Q: How does a small protein grip a helical surface where leucines and other greasy side chains lie among charged ones? It has to cover the nonpolar parts without leaving polar groups cut off from water and unpaired. The target is a Mycolicibacterium protein containing an RNA polymerase sigma factor 70 region 4 type 2 domain, and the binder is an 81-residue minibinder.

The target sequence is: MSADRAAVLNALKSLQPAHRDLIRRAHHLGSTTEHIAAELGIDEATVKRELHCALRAMRDLLPNRHCA

The starting binder is: MSEEEKIKEGVESLKRFIKFLKKNGIDINDEDSEDEAVEFLLIFIFFAEDIYSPEQLLKIIKKLVKNEKIIKRIEEVLKSN

Folding the sequences together gives this model.
């Protein structure tokens, strides 16, 4: 049950909207960083960098990394 | 589209996500990362559950994740939906 589910939902809700949107797009079937860049009108290198930041932010919000 | 083709698309999507996590320092296939692996797989599930049934999601995940402890936890999450 769902301490795991609740923790992930809370982390997604706490994430910056732009970062959450990037993670959502990366999970979309068929979405690559090239496709995301085209949809957003920005270069692919920027998409890759912001997804990196989004994933690190998500990891920091998840409870299993916050023992300290 | 056949169910088999739909599952293959899901496996490819999850494979891309796992590679993306690994490039960013998050290796969900590492035996020591069970809790984190479950958390990132739940992210995949949350964004894919409007496309795939729980049974299809489990099939997709089982193609790429072999750790039985992780699979059991994912099964429990999918059952409680």
């Amino acid at each position: 049950m769902s301490a795991d589910r609740a923790a992930v939902l809370n982390a997604l809700k706490s994430l910056q909207p732009a970062h959450r949107d990037l993670i959502r797009r990366a999970h979309h079937l068929g979405s690559t960083t090239e496709h995301i860049a085209a949809e957003l009108g920005i270069d692919e290198a920027t998409v890759k960098r912001e997804l990196h930041c989004a994933l690190r932010a998500m990891r920091d919000l998840l409870p299993n990394r916050h023992c300290a | 589209m056949s169910e088999e083709e739909k599952i293959k698309e899901g496996v490819e999507s999850l494979k891309r996500f796992i590679k993306f996590l690994k490039k960013n320092g998050i290796d969900i296939n590492d035996e020591d990362s069970e809790d984190e692996a479950v958390e990132f797989l739940l992210i995949f599930i949350f964004f894919a559950e409007d496309i795939y049934s729980p049974e299809q999601l489990l099939k997709i995940i089982k193609k790429l994740v072999k750790n039985e402890k992780i699979i059991k936890r994912i099964e429990e999450v999918l059952k409680s939906n």

A: Every structure and effect here comes from comparing computed models of the complex, and none is measured. At the start, the binder mainly uses two helices. Its first lies against target residues including H27, L51 and L55, while its second meets the target's V8, L12, M58 and R59, among others. Each variant is compared with the parent sequence, meaning the best design so far.

Q: Does K8->E reduce binding to the target?

A: No, predicted binding holds. This position in the binder's first helix makes no steady target contact as either lysine or glutamate, which probably explains why reversing its charge matters so little. The parent sequence keeps K8.

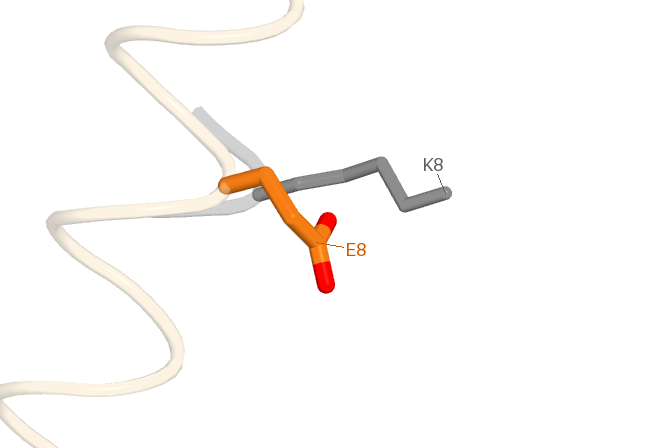
Binder substitution K8->E, with the old side chain gray and the new one orange; target residues, blue in close-ups, are too distant to appear here. Here and below, any dashes link polar atoms that lie close in one sampled model; a bond that most other predictions lack is treated as absent in the text.

Q: Is the F20->H variant better, worse or a tie?

A: Better in the prediction, by a large margin. In the binder's first helix, phenylalanine rests against the target's T33 and L51. Histidine keeps the L51 contact, meets target A26 and T32, and hydrogen-bonds to the backbone of target S31. Binder F17 also gains contact with A26. The site seems to suit a flat ring that can pair with a polar backbone group. H20 joins the parent sequence.

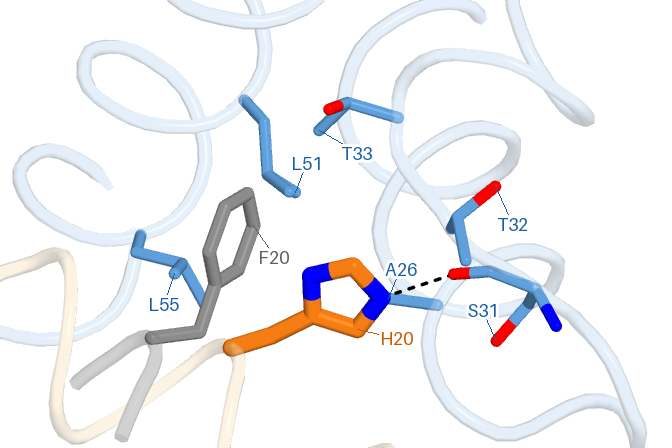
F20->H beside target residues A26, S31, T32, T33, L51 and L55.

Q: What does H20->V do to the interaction with the target?

A: It loosens the modelled interaction. Valine retains target L51 but loses A26, T32 and the hydrogen bond to S31. Binder R16 and F17 also lose their contacts with target S31 and A26, respectively. A short, branched hydrocarbon cannot supply that hydrogen bond and apparently lacks the ring's reach, so H20 stays.

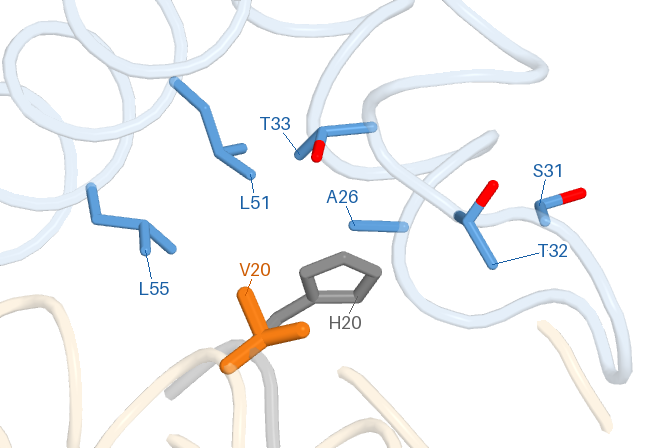
H20->V with target residues A26, S31, T32 and L51 among its surroundings.

Q: For binding, is D35->E a gain, a loss or neutral?

A: Neutral, as computed. Either acid at this position in the binder's second helix lies against target N64. The extra methylene preserves the charge and finds no new partner, and D35 is retained.

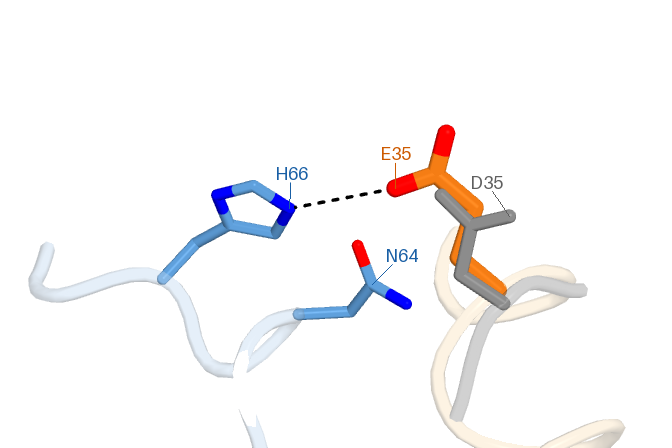
D35->E near target residues N64 and H66.

Q: Does E39->I weaken binding?

A: Yes, predicted binding falls sharply. From the binder's second helix, glutamate touches target V8, L62 and N64, and hydrogen-bonds to both the side chain and backbone of N64. Isoleucine keeps only L62, and binder F40 loses its own contact with that leucine, among other shifts. Isoleucine is probably too short to span this part of the target, and it offers nothing polar to the loop. The parent sequence is unchanged.

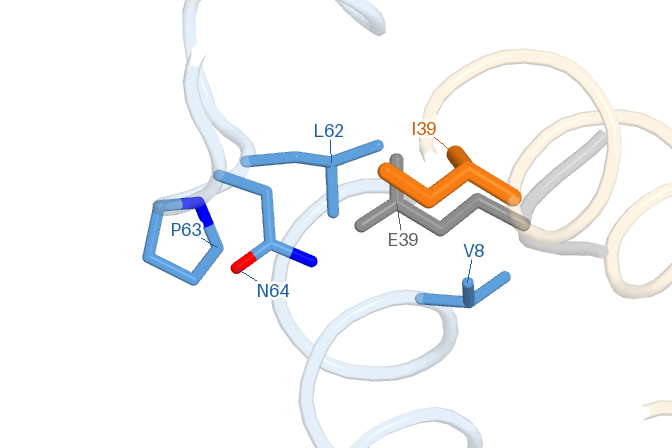
E39->I beside target residues V8, L62, P63 and N64.

Q: How would you tag E36->W: better, worse or tie?

A: Far worse, by prediction. Glutamate in the binder's second helix forms a salt bridge with target R59. Tryptophan still leans on that arginine but cannot balance its charge. Contacts shift elsewhere too: the binder gains some with target G30 and H28, while its first helix loses others with L29, H27 and A26. The missing charge pair is a likely cause, though the rearrangement may contribute. E36 stays.

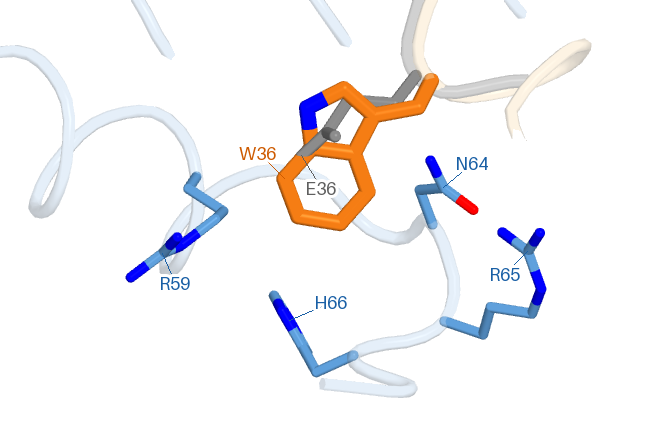
E36->W with target residues R59, N64, R65 and H66.

Q: Say what S80->N does to the interaction.

A: Nothing notable; the computed interaction holds. Serine, in the binder's fourth helix, only grazes target S2, and asparagine has no lasting contact. There seems to be little to lose here, and the substitution is not carried forward.

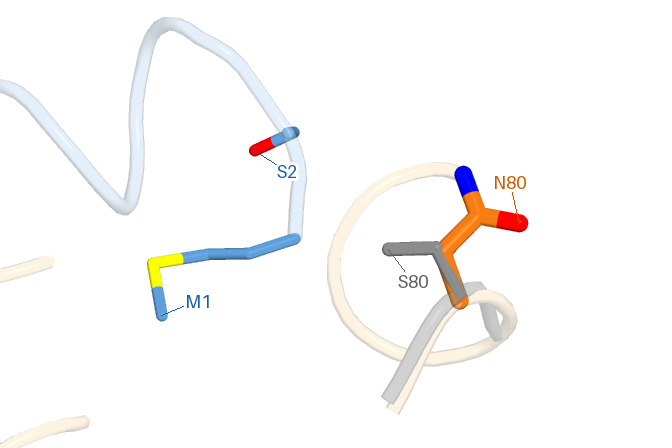
S80->N near target residues M1 and S2.

Q: Would you label R73->N a gain, a loss or neutral?

A: A loss in predicted binding. Arginine reaches from the binder's fourth helix to form a salt bridge with target D4, whereas the shorter, neutral asparagine finds no steady partner. Binder E39 also ends up close to D4, putting like charges together, and some first-helix contacts drop away. Leaving that target acid unpaired plausibly accounts for the cost. The parent sequence keeps R73.

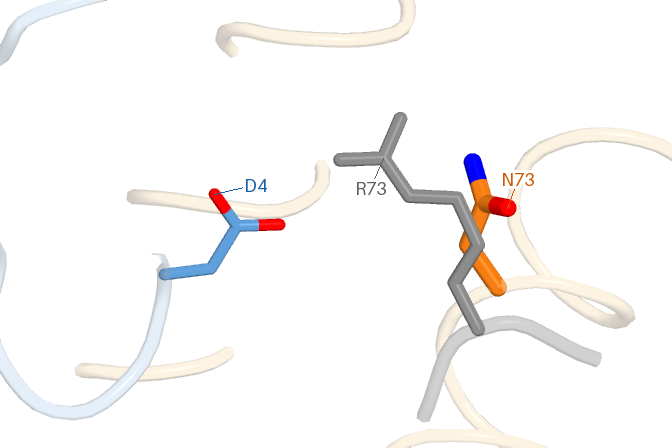
R73->N and target residue D4.

Q: Does I26->Y reduce binding?

A: Yes, it greatly reduces modelled binding. Both isoleucine and tyrosine, in the loop after the binder's first helix, sit against target R59, so the local contact does not explain the drop. Farther away, binder E9, R16 and E39 lose touch with target L29, S31 and V8, respectively, while binder F40 gains target L55. The larger ring may disturb how the binder seats. I26 remains.

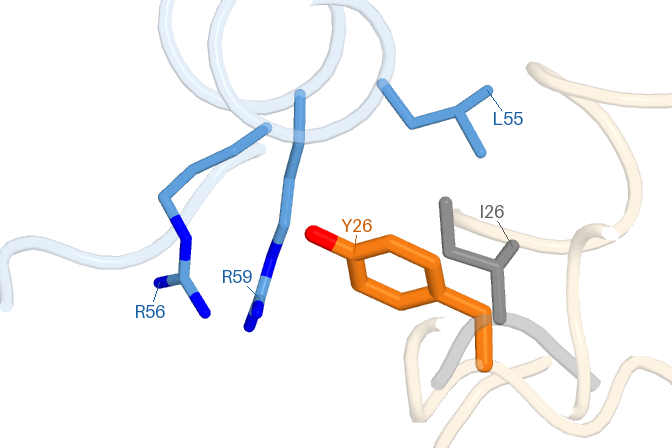
I26->Y beside target residues L55, R56 and R59.

Q: Is H20->N better, worse or a tie?

A: Worse, in the models. Asparagine merely brushes target A26, giving up histidine's contacts with target T32 and L51 and its hydrogen bond to the S31 backbone. Binder F17 loses A26 as well. Taken with phenylalanine and valine, this suggests that neither polarity nor nonpolar bulk alone matches a ring that both fills the space and hydrogen-bonds. H20 is kept.

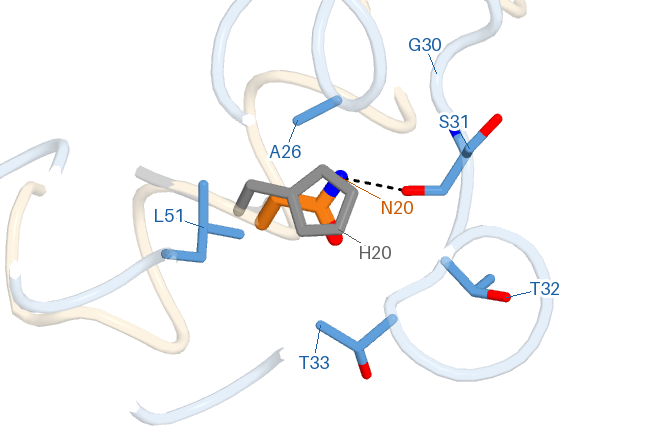
H20->N among target residues A26, G30, S31, T32, T33 and L51.

Q: What happens to the interaction with F46->A?

A: It is predicted to hold. Phenylalanine in the binder's second helix covers target L9 and L12, which alanine scarcely reaches. Removing a whole ring at no clear cost suggests that this contact contributes little, however well matched it looks. The parent sequence still has F46.

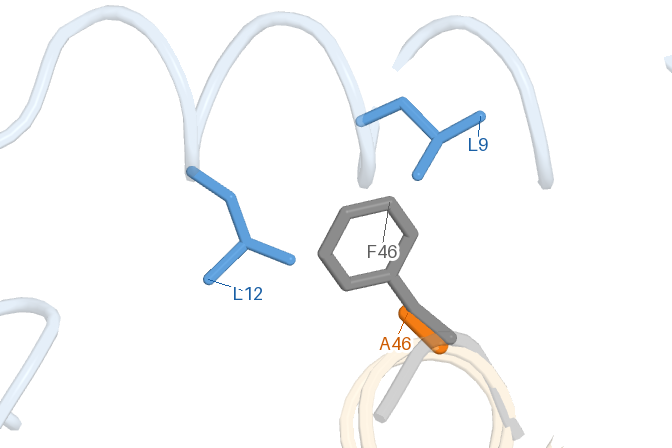
F46->A next to target residues L9 and L12.

Q: Label the E39->Y variant for binding: gain, loss or neutral?

A: A predicted gain. Tyrosine gives up glutamate's hydrogen bonds to target N64, but keeps target V8 and L62 and adds D4 and P63. Elsewhere, binder I26 picks up target L55, while binder S13 and D35 lose their links to target H27 and N64. The long, broad side chain seems to bridge the target's helix and loop as isoleucine cannot, and removing a negative charge near D4 may help. Y39 is carried forward with H20.

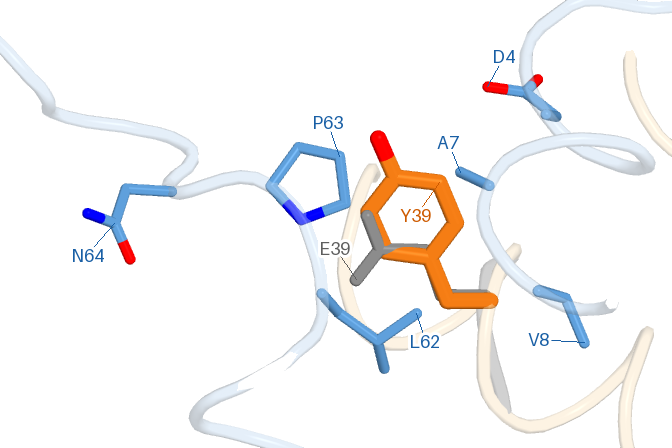
E39->Y among target residues D4, A7, V8, L62, P63 and N64.

Q: Does F46->D lower binding to the target?

A: No, binding is expected to hold. Aspartate keeps contact with target L12 but not L9, and binder I26 loses target L55. As with alanine, the ring appears dispensable, and even a charge is tolerated beside these leucines. With no clear improvement, the parent sequence stays as it is.

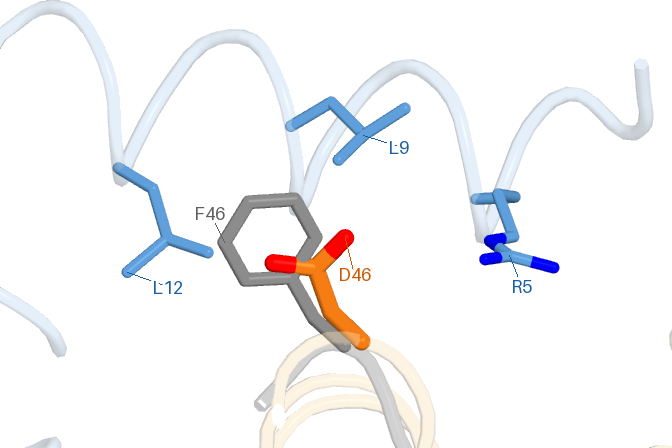
F46->D with target residues R5, L9 and L12.

Q: Which tag fits F46->E: better, worse or tie?

A: Better, as modelled. Glutamate preserves phenylalanine's contacts with target L9 and L12 and adds a salt bridge to target R5. Being one methylene longer than aspartate, it can apparently lie along the leucines and still bring its carboxylate to the arginine. That would explain why alanine and aspartate, which form no such bridge, only tie. E46 enters the parent sequence.

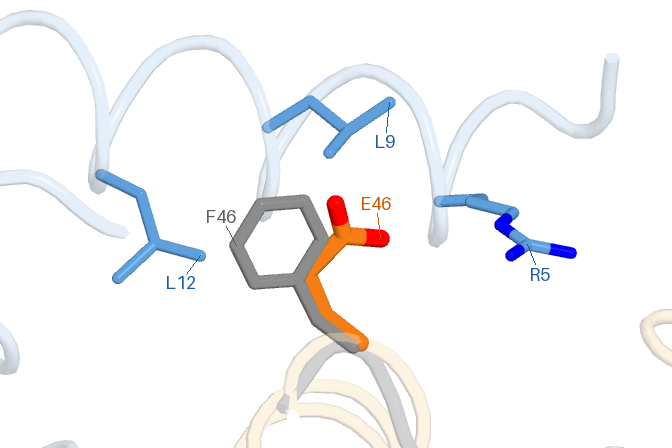
F46->E with target residues R5, L9 and L12.

Q: What does I43->V do to the interaction?

A: Nothing notable in the prediction. Isoleucine in the binder's second helix nestles against target M58, while valine, one carbon smaller, makes only glancing contact with target V8, I23 and M58. The position seems to tolerate a small trim, but I43 is retained.

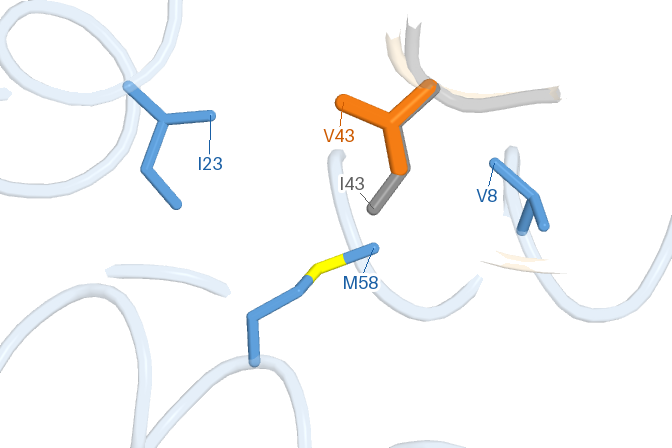
I43->V near target residues V8, I23 and M58.

Q: Is S33->N a gain, a loss or neutral for binding?

A: Neutral, according to the models. Serine in this binder loop has no steady target partner, and asparagine only skims target R65. So light a touch seems to add little, and S33 stays.

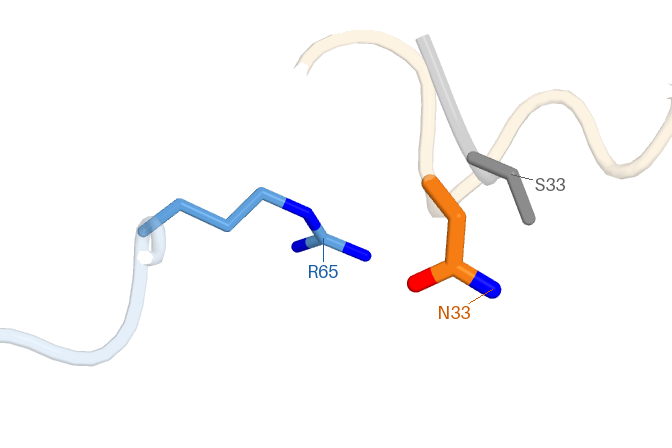
S33->N and target residue R65.

Q: Does E36->D reduce binding?

A: No, computed binding holds. The shorter aspartate loses glutamate's snug contact with target R59 but preserves the salt bridge. Tryptophan does the opposite and fares far worse, so charge probably matters more here than surface contact. The parent sequence keeps E36.

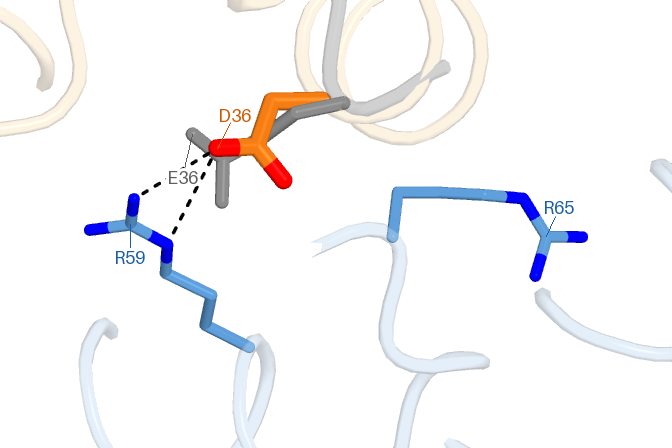
E36->D beside target residues R59 and R65.

Q: Does Y39->K come out better, worse or tied?

A: Worse, by prediction. Lysine still lies against target V8 and L62 and hydrogen-bonds to the backbone of target P63, but it loses the ring's packing against D4 and P63. Despite its positive charge, it forms no salt bridge with D4. Binder F17 also loses target I23. A thin, flexible chain presumably covers this patch less well than tyrosine, and Y39 remains.

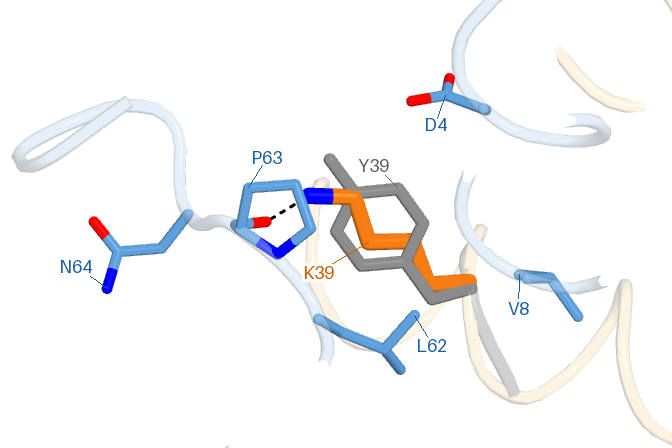
Y39->K among target residues D4, V8, L62, P63 and N64.

Q: Which design is best overall?

A: The one carrying F20->H/E39->Y/F46->E. It is predicted to bind far better than the starting design, and its interface is modelled with confidence, though whether it really binds is unknown.

Its sequence is: MSEEEKIKEGVESLKRFIKHLKKNGIDINDEDSEDEAVYFLLIFIEFAEDIYSPEQLLKIIKKLVKNEKIIKRIEEVLKSN

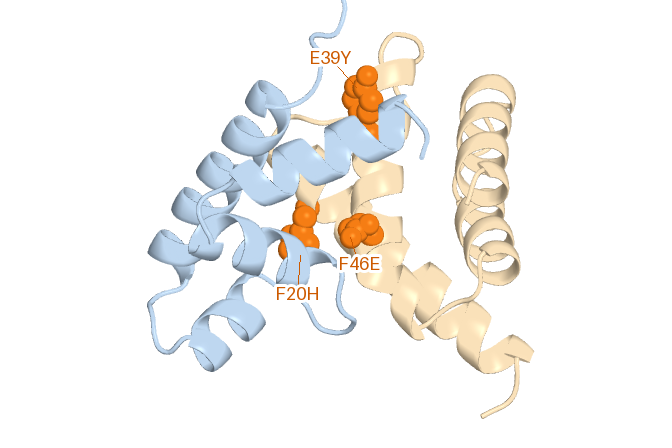
The whole final complex, with the target pale blue, the binder pale orange and the side chains of F20->H/E39->Y/F46->E as orange spheres.

Q: What does this target want from a binder?

A: The predictions favor a nonpolar core with well-placed polar groups around it. Binder F17, L21, F40, L42, I43, F44 and F47 form that core in the model, although only position 43 is probed by a substitution, and it accepts valine. Binder position 20 does best with histidine, which fits against target A26, T32 and L51 while hydrogen-bonding to S31. Position 39 does best with tyrosine, stretching from target D4 and V8 to L62 and P63.

The models also favor pairing the target's charges: an acid of either length at binder position 36 for target R59, glutamate at 46 for target R5, and arginine at 73 for target D4. The substitutions at binder positions 8, 33, 35 and 80 make little difference.

They disfavor phenylalanine, valine or asparagine at binder position 20, isoleucine or lysine at 39, and tyrosine in place of I26. They likewise argue against giving up the salt bridges at 36 and 73, even for a larger side chain that still touches the target.